Redesigning a minibinder against ferredoxin–NADP reductase

The starting design was an 81-residue minibinder built from helices and beta strands, and the prediction could not place it reliably anywhere on its target, ferredoxin–NADP reductase from Oenococcus oeni. Every structure and binding outcome described here was computed, with nothing measured in the lab.

Target sequence: MDNEIFDIAIIGAGPAGLFAQFYAGLRELKTALIEATPRIGGQITALYPEKTILDVAGFLGISGRDLVNELKLQTDLVDSKTFLNSEVTNLKKIASHFEIEINHHASFLAKSVIIASGNGSFSPRKIDVPGSSEAEQSGMLTYLLPGLSEVADKDFAVVGGGNTAVDYAVELIDHDCHVSLIHRRDNFRAMESSVTKLKNSRRTNFLTPMKITGLSPKKEKLEIELQSVPDGAVKRVSVDRLIGGFGFTASSRTINQWEEFPEQFNQGFLTNEAQMTSIAGIFAIGDASIYPGKSDLIATAFGEAPTAINQAVNYFDPDRGGPQHSTSLNKKEVFKHDRIKSRYNS

Starting binder sequence: SEKVTIRIEGDSPEALEKALYEILERALELGGEVYIDWEGNELTIEVEGLPKEALERIKELAEKIARETGVKVKIRIKEEK

In silico complex, binder last:
């Protein structure tokens, strides 16, 4: 991630961002799709997965879940990078590039930026106890799952009693971690099948009913101070990482802390016909954008995405030429997909 | 500051999704901050950062949704110390 330069950074993996990623891949651009949550789909997959959407062109009704699945199939056809569990915490102009800060400590460069995060942002709800700021700064306290490729046999604690915490714990035990699940009640308010899976796993240690009263980052481990809810008895445990699973907040004001913060109206970024914001090289699409006559529809966002991508190219590489057709993709890879293959072979 | 907590229970995922969508959209339109936790057949929505009049409008919307869809709604308005 460090020192890598992308053509376009796309912030938000809702329908608008996913389609922009696919279209940029048709243009053979180097893109980063950045999503704060563990999942693509934005508001649809978080909030409306089973809702039938009637006004997406080409579908006679489609569920939010199925729409996102179709968009994922498109993005799988292109060679692009997706960064989940990655909150953009700052955006700064450095010479002719933008520096995008991720999770307060990692960064990379892009020649242009597309904001596709809707007209609000989703961020995790955070714990506030003595030592929590230090623990978060050290990276030992987080609110999103880490990259799971090299976490086997590490000791995690997960705190929370809802679906977010239980889902995190299930994912960690599926990757051979040991998990201490901390909650102030013995009962979890989560899918019963997931709770049962955790109860049946030798990798799960239930620390309930207990609450966290303090955090102390040590050189190699995080020390967690717990207090038994019934009797106040104090217990201390040591883990590699603590993950807070308290659900999410939605706010219309979170990104106004960026150094490069474009002009807004009614919680949307004002854009011109090129989808460019008040800051040259920064574009906005979908519910993140506003302009005279704007309709906040998925169909509208799908039209805005190619415009923003092509205009970003005009911004950072005006000699590259106009938009390419889909024939610039590697046709072998495209025709290997089962659905595409069956259309051409039947 | 003041906040409203809305707990919605129902056997229909579609009714809970409708309730969430309508309350979330209205709260964000008004400039509020929204916390969401969905557990089984119970949806918890907490809205803050709004004046009391706007929180009352959110409460009225939740009660209207309950009448229209049959979901059970429990609403509390809390003041922060």

Each variant was made from the best design so far, called the template, and compared with it. All mutations were in the binder.

The first variant, D37E+T44E, left predicted binding as poor as before. It lengthened an acidic side chain on the second strand and added another on the third, but the binder still had no settled position.

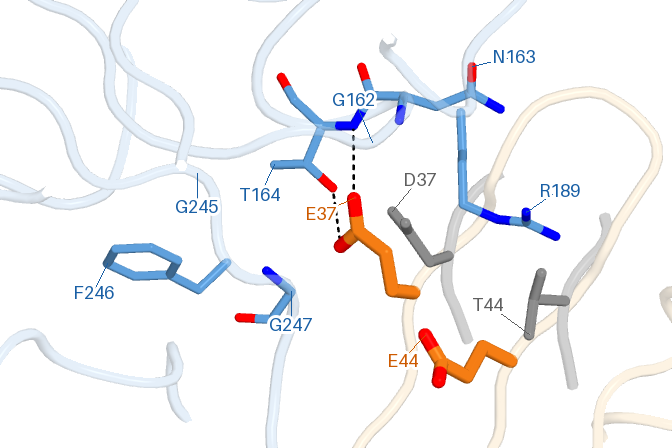
D37E+T44E near target Asn163, Thr164 and Arg189, with old side chains in gray, new ones in orange and target residues in blue. Throughout, dashed lines are the polar contacts of just the one model drawn; the text follows the consensus of the predictions, so the two can differ.

E29Y+D37E did no better in the prediction. Trading a glutamate on the first helix for an aromatic ring, alongside the longer acid at 37, left the placement uncertain.

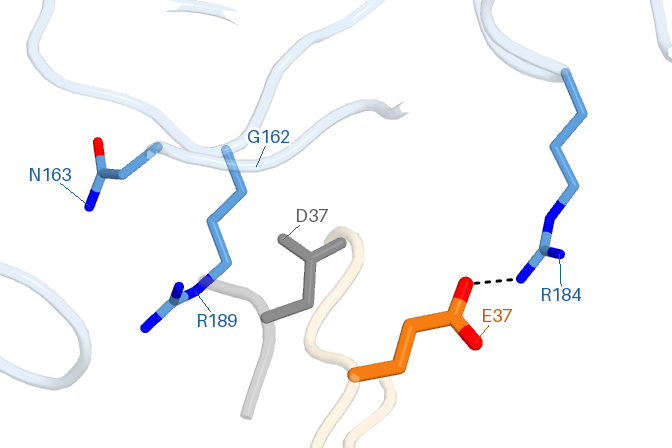
D37E beside target Gly162, Asn163, Arg184 and Arg189.

With I36Q+E39Y, predicted binding was unchanged. The second strand became more polar at one position and swapped a charge for a ring at another, without producing a trustworthy interface.

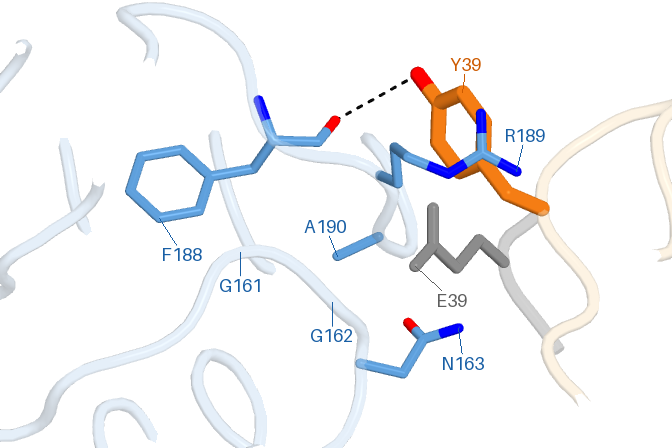
E39Y with target Asn163, Phe188, Arg189 and Ala190.

Y35F+D37E came out level with the start in the prediction. Here the longer acid was paired with removal of the hydroxyl from binder Tyr35, and again there were no reliable contacts to interpret.

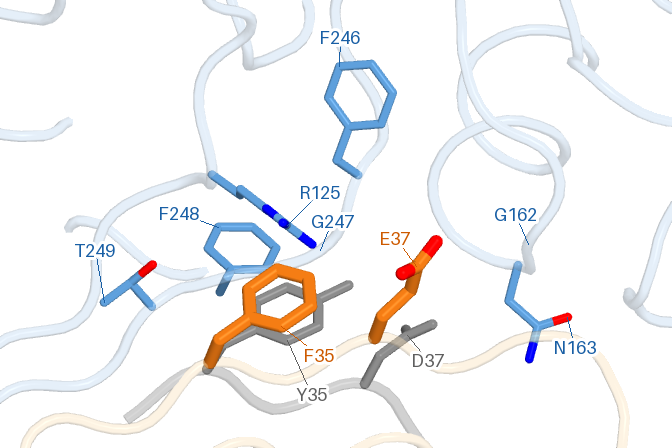
Y35F+D37E near target Arg125, Asn163 and Phe246 through Thr249.

For L24F+D37E, predicted affinity stayed equally poor. A larger hydrophobic side chain on the first helix did not settle the binder, and the starting design remained the template.

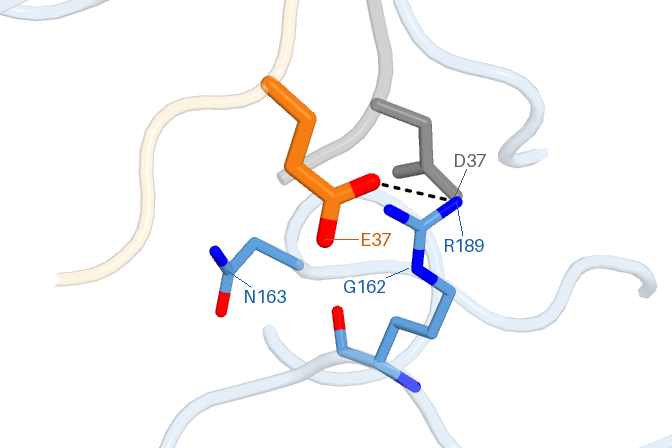
D37E next to target Gly162, Asn163 and Arg189.

D37E+W38F improved predicted binding and became the template. Binder position 38, on the second strand, went from a bulky indole to a smaller phenyl ring. D37E had not helped in its earlier pairings, which hints at a role for Phe38, but neither mutation was tried alone. The placement was still too uncertain for contacts to explain the gain.

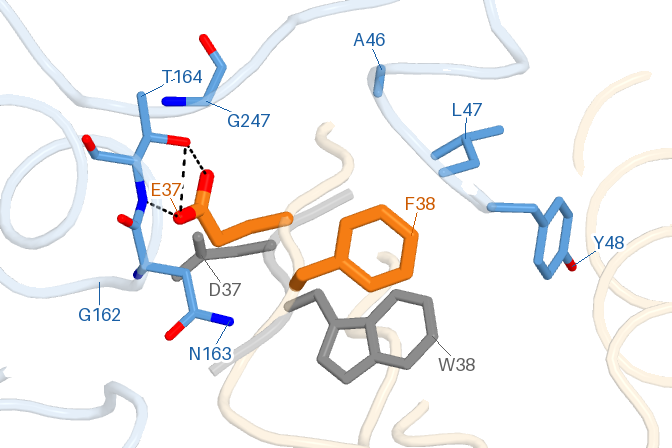
D37E+W38F among target Leu47, Tyr48, Asn163 and Thr164.

F38Y made little difference to predicted affinity. Adding a hydroxyl to the ring did not resolve where the binder sat, and the template kept Phe38.

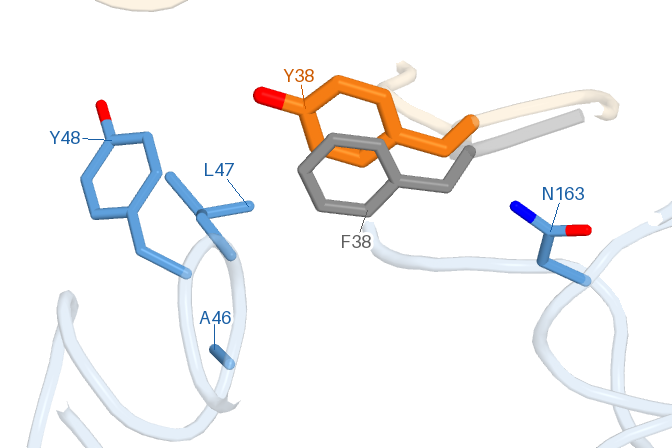
F38Y with target Ala46, Leu47, Tyr48 and Asn163.

E25R+T69L was predicted to stabilize the complex, and both mutations were carried forward. The binder now had a defined position. Its Arg25, on the first helix, formed a salt bridge with target Asp296 and a hydrogen bond to the backbone of target Asn266. The old glutamate would probably have been repelled by that aspartate, so charge reversal is a plausible explanation. Leu69, on the second helix, had no consistent contact with the target, although an indirect contribution could not be excluded.

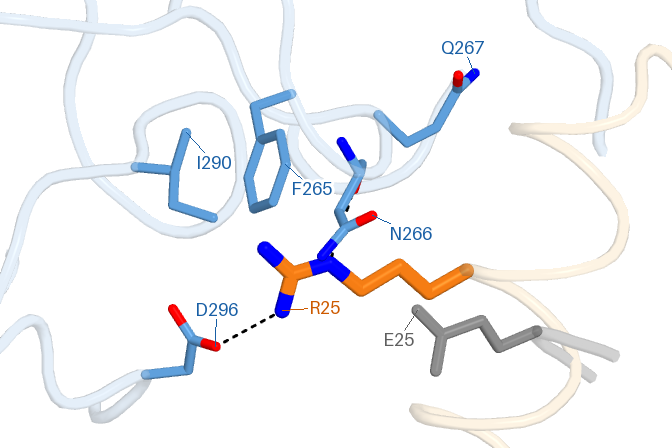
E25R near target Asn266, Gln267 and Asp296.

T5I+Y21W+E29Y came out ahead in the prediction and replaced the template. On the first helix, binder Tyr21 had hydrogen-bonded to target Asp296, whereas Trp21 lay against target Gln43, Leu47, Asn119 and Phe122. Covering this partly hydrophobic patch with a broad ring may have been worth more than the lost bond.

Further along the helix, Glu29 had touched target Asn266, while Tyr29 rested on target Gln267, which binder Arg25 now also reached. Position 5, on the first strand, made no lasting target contact before or after. The three mutations arrived together, so their shares of the gain were unknown.

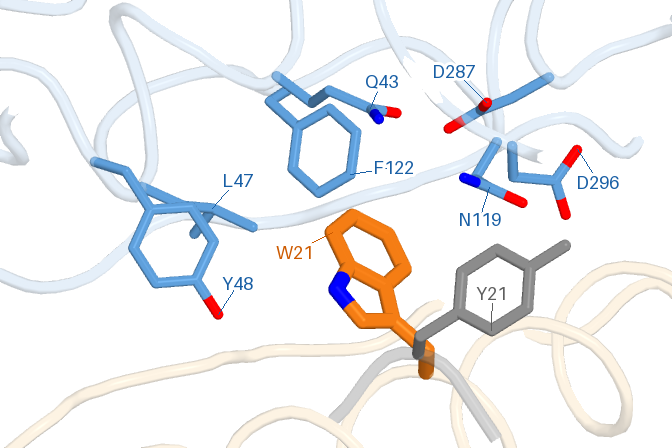
Y21W with target Gln43, Leu47, Asn119, Phe122 and Asp296.

With G10A+I36W+V71I, predicted binding was essentially unchanged, and the template stood. Binder Ile36 had rested on target Leu47 and Phe122 while its backbone hydrogen-bonded to that of target Phe248. Trp36 kept these contacts and spread over target Phe248, Thr249 and Ala250. Among other shifts, however, binder Trp21 lost target Leu47 and Asn119, so gains and losses may have cancelled. Loop positions 10 and 71 stayed out of the interface.

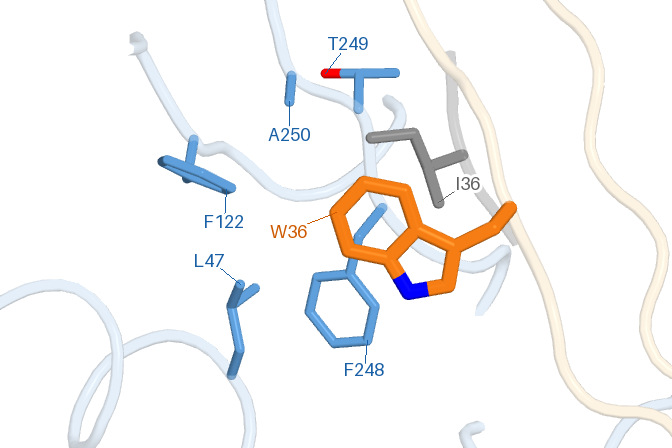
I36W beside target Leu47, Phe122 and Phe248 through Ala250.

L24A+L28Y sharply reduced predicted binding and was discarded. In the template's first helix, Leu24 had sat against target Phe122, and Leu28 against target Ala250 and Ser251. After the change, the binder could no longer be placed with confidence. Alanine may have left a hydrophobic gap, tyrosine may have been too large for its space, or both.

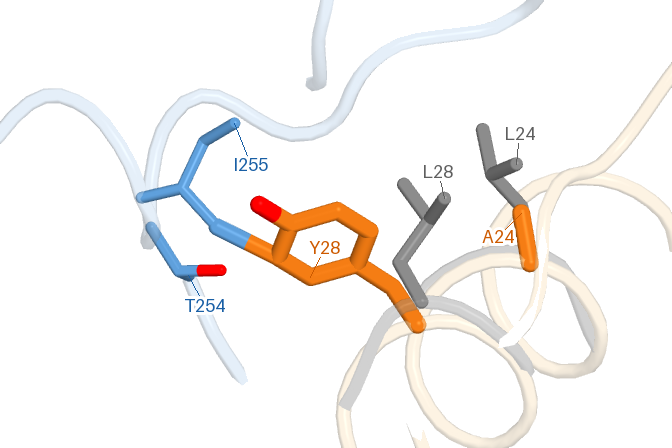
L24A+L28Y near target Thr254 and Ile255, with the old binder overlaid on the new pose.

Predicted affinity was higher with T44Y+A54V, which became the template. Neither position 44 on the third strand nor position 54 on the second helix engaged the target steadily, before or after. Elsewhere, binder Phe38 gained contact with target Leu47 and binder Asn41 with target Met191, while binder Glu42 lost a salt bridge to target Arg189. An effect on the binder's own packing is possible, but the contacts gave no direct explanation.

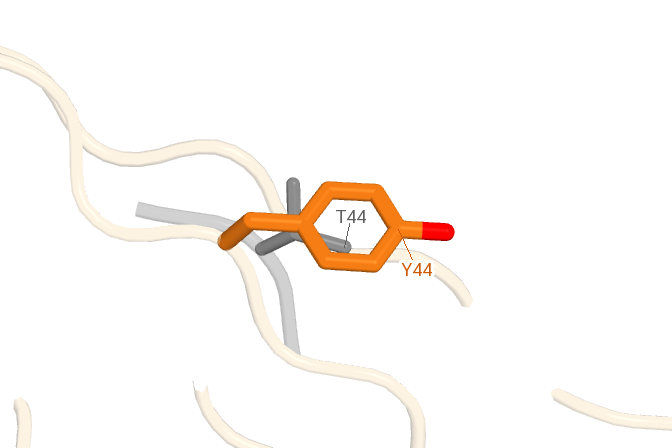
T44Y, with no target residue close enough to be drawn.

F38T was predicted to destabilize the complex and was not kept. Binder Phe38 had nestled against target Leu47, Tyr48 and Asn163. Threonine preserved the packing and backbone hydrogen bond with Asn163 and even added a hydrogen bond to it, but no longer reached Leu47 or Tyr48. Binder Trp21 also shifted from target Gln43 and Leu47 to Ile44. The new polar contacts, including a salt bridge from binder Glu39 to target Arg189, apparently could not replace an aromatic ring, a reading consistent with the earlier tolerance of tyrosine here.

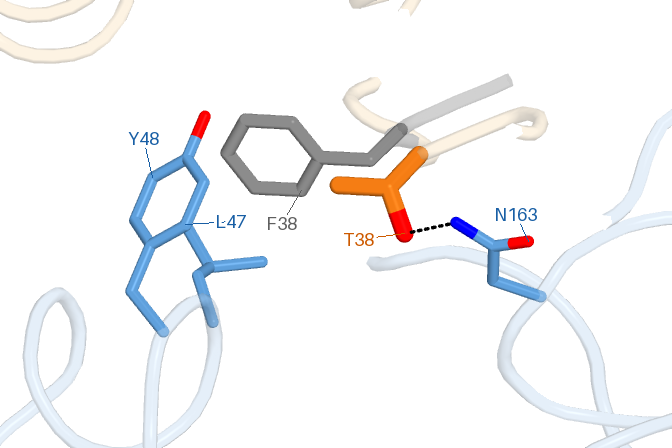
F38T next to target Leu47, Tyr48 and Asn163.

G10A+I36W ended about level with the template in the prediction and was set aside. Trp36 again extended across target Phe248 through Ala250, this time giving up target Phe122, and binder Trp21 again lost target Leu47 and Asn119. The two tryptophans may have been competing for room. Ala10 made no persistent contact.

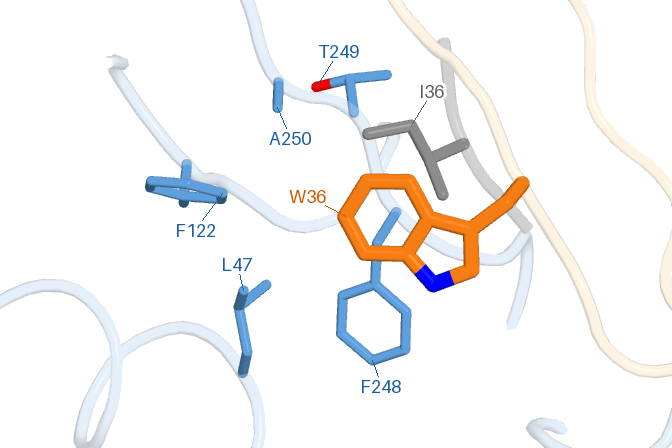
I36W with target Leu47, Phe122, Phe248, Thr249 and Ala250.

L50V left predicted affinity about the same, so Leu50 stayed. This loop position lay outside the interface with either side chain. Binder Glu37 gained hydrogen bonds to target Thr164 and Gly247, and binder Glu39 a salt bridge to target Arg189, but the binder's Trp21, Tyr35 and Phe38 each lost some packing, perhaps an even trade.

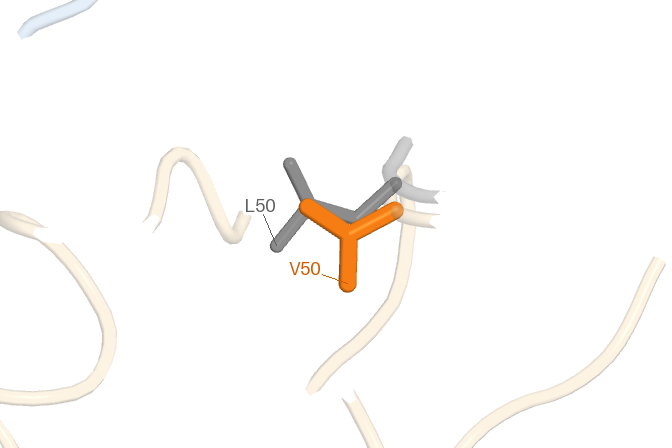
L50V, with no target residue near enough to show.

I36W+V71I came out slightly ahead in the prediction and was adopted. Trp36 kept isoleucine's contacts with target Leu47 and Phe122 and the backbone bond to Phe248, and added packing along Phe248 through Ala250. Binder Trp21 lost target Asn119 but this time held on to Leu47. Binder Tyr35 moved its hydrogen bond from the backbone of target Gly247 to that of Phe246, and binder Glu37 bonded to target Thr164. Ile71 stayed clear of the interface. Both earlier Trp36 variants had included G10A, which might have masked a benefit, but the margin was too small for a firm conclusion.

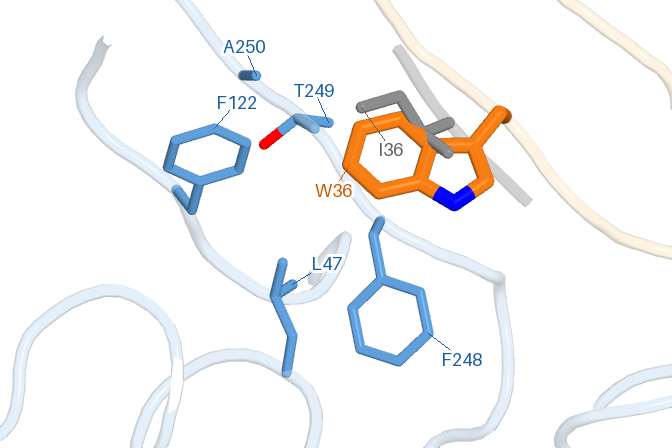
I36W among target Leu47, Phe122 and Phe248 through Ala250.

With Y29Q, predicted binding was about unchanged, and the template kept its tyrosine. Tyr29 had leaned on target Asn266 and Gln267, while glutamine touched only Asn266. This suggested that a ring was not essential against that polar loop.

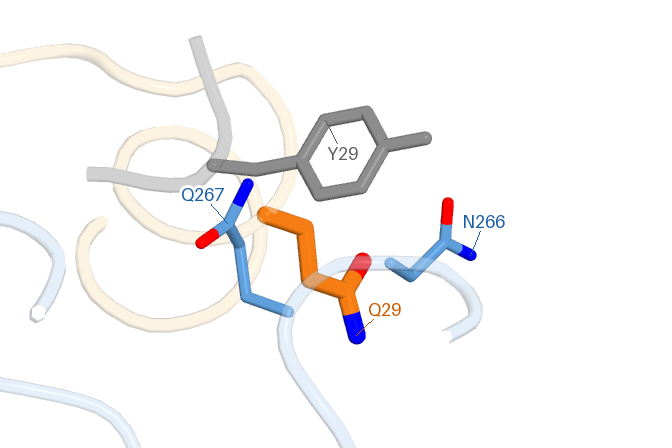
Y29Q beside target Asn266 and Gln267.

The best design overall was the I36W+V71I variant, which carried T5I+Y21W+E25R+E29Y+I36W+D37E+W38F+T44Y+A54V+T69L+V71I relative to the start. Its predicted binding was far better than the starting design's, although the modelled interface was only moderately confident.

Final binder sequence: SEKVIIRIEGDSPEALEKALWEILRRALYLGGEVYWEFEGNELYIEVEGLPKEVLERIKELAEKIARELGIKVKIRIKEEK

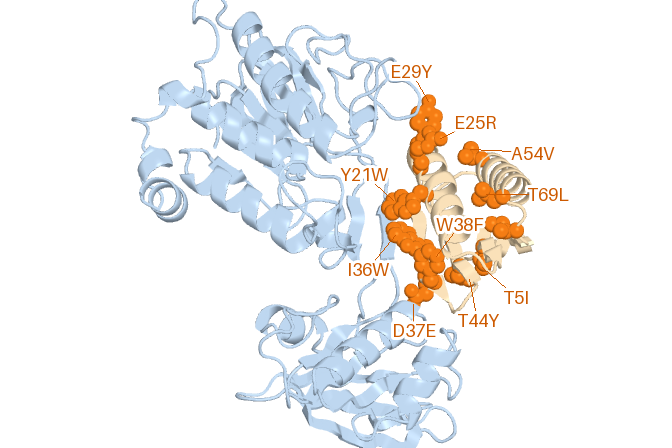
The whole final complex, with the target in pale blue, the binder in pale orange and side chains that differ from the start as orange spheres.

Against this target, the predictions favored a helix and a strand that together cover the hydrophobic patch around target Leu47, Tyr48 and Phe122. On the binder's helix, that meant a broad aromatic at 21 and leucines at 24 and 28, the latter against target Ala250 and Ser251. Arginine appeared to suit position 25, first pairing with target Asp296 and ending against Gln267, while position 29 accepted tyrosine or glutamine.

Along the strand, the favored design made backbone hydrogen bonds from binder Val34, Trp36 and Phe38 to target Ala250, Phe248 and Asn163, respectively. Binder Tyr35 lay against target Arg125 and Phe246, and binder Glu37 hydrogen-bonded to target Thr164. Position 36 suited a hydrophobic side chain, with tryptophan at most slightly ahead of isoleucine, and position 38 a single aromatic ring.

The predictions argued against replacing that ring with a small polar residue, and most strongly against shrinking Leu24 while enlarging Leu28. Added contacts tended to bring no predicted benefit when existing aromatic packing on target Leu47 was lost in exchange.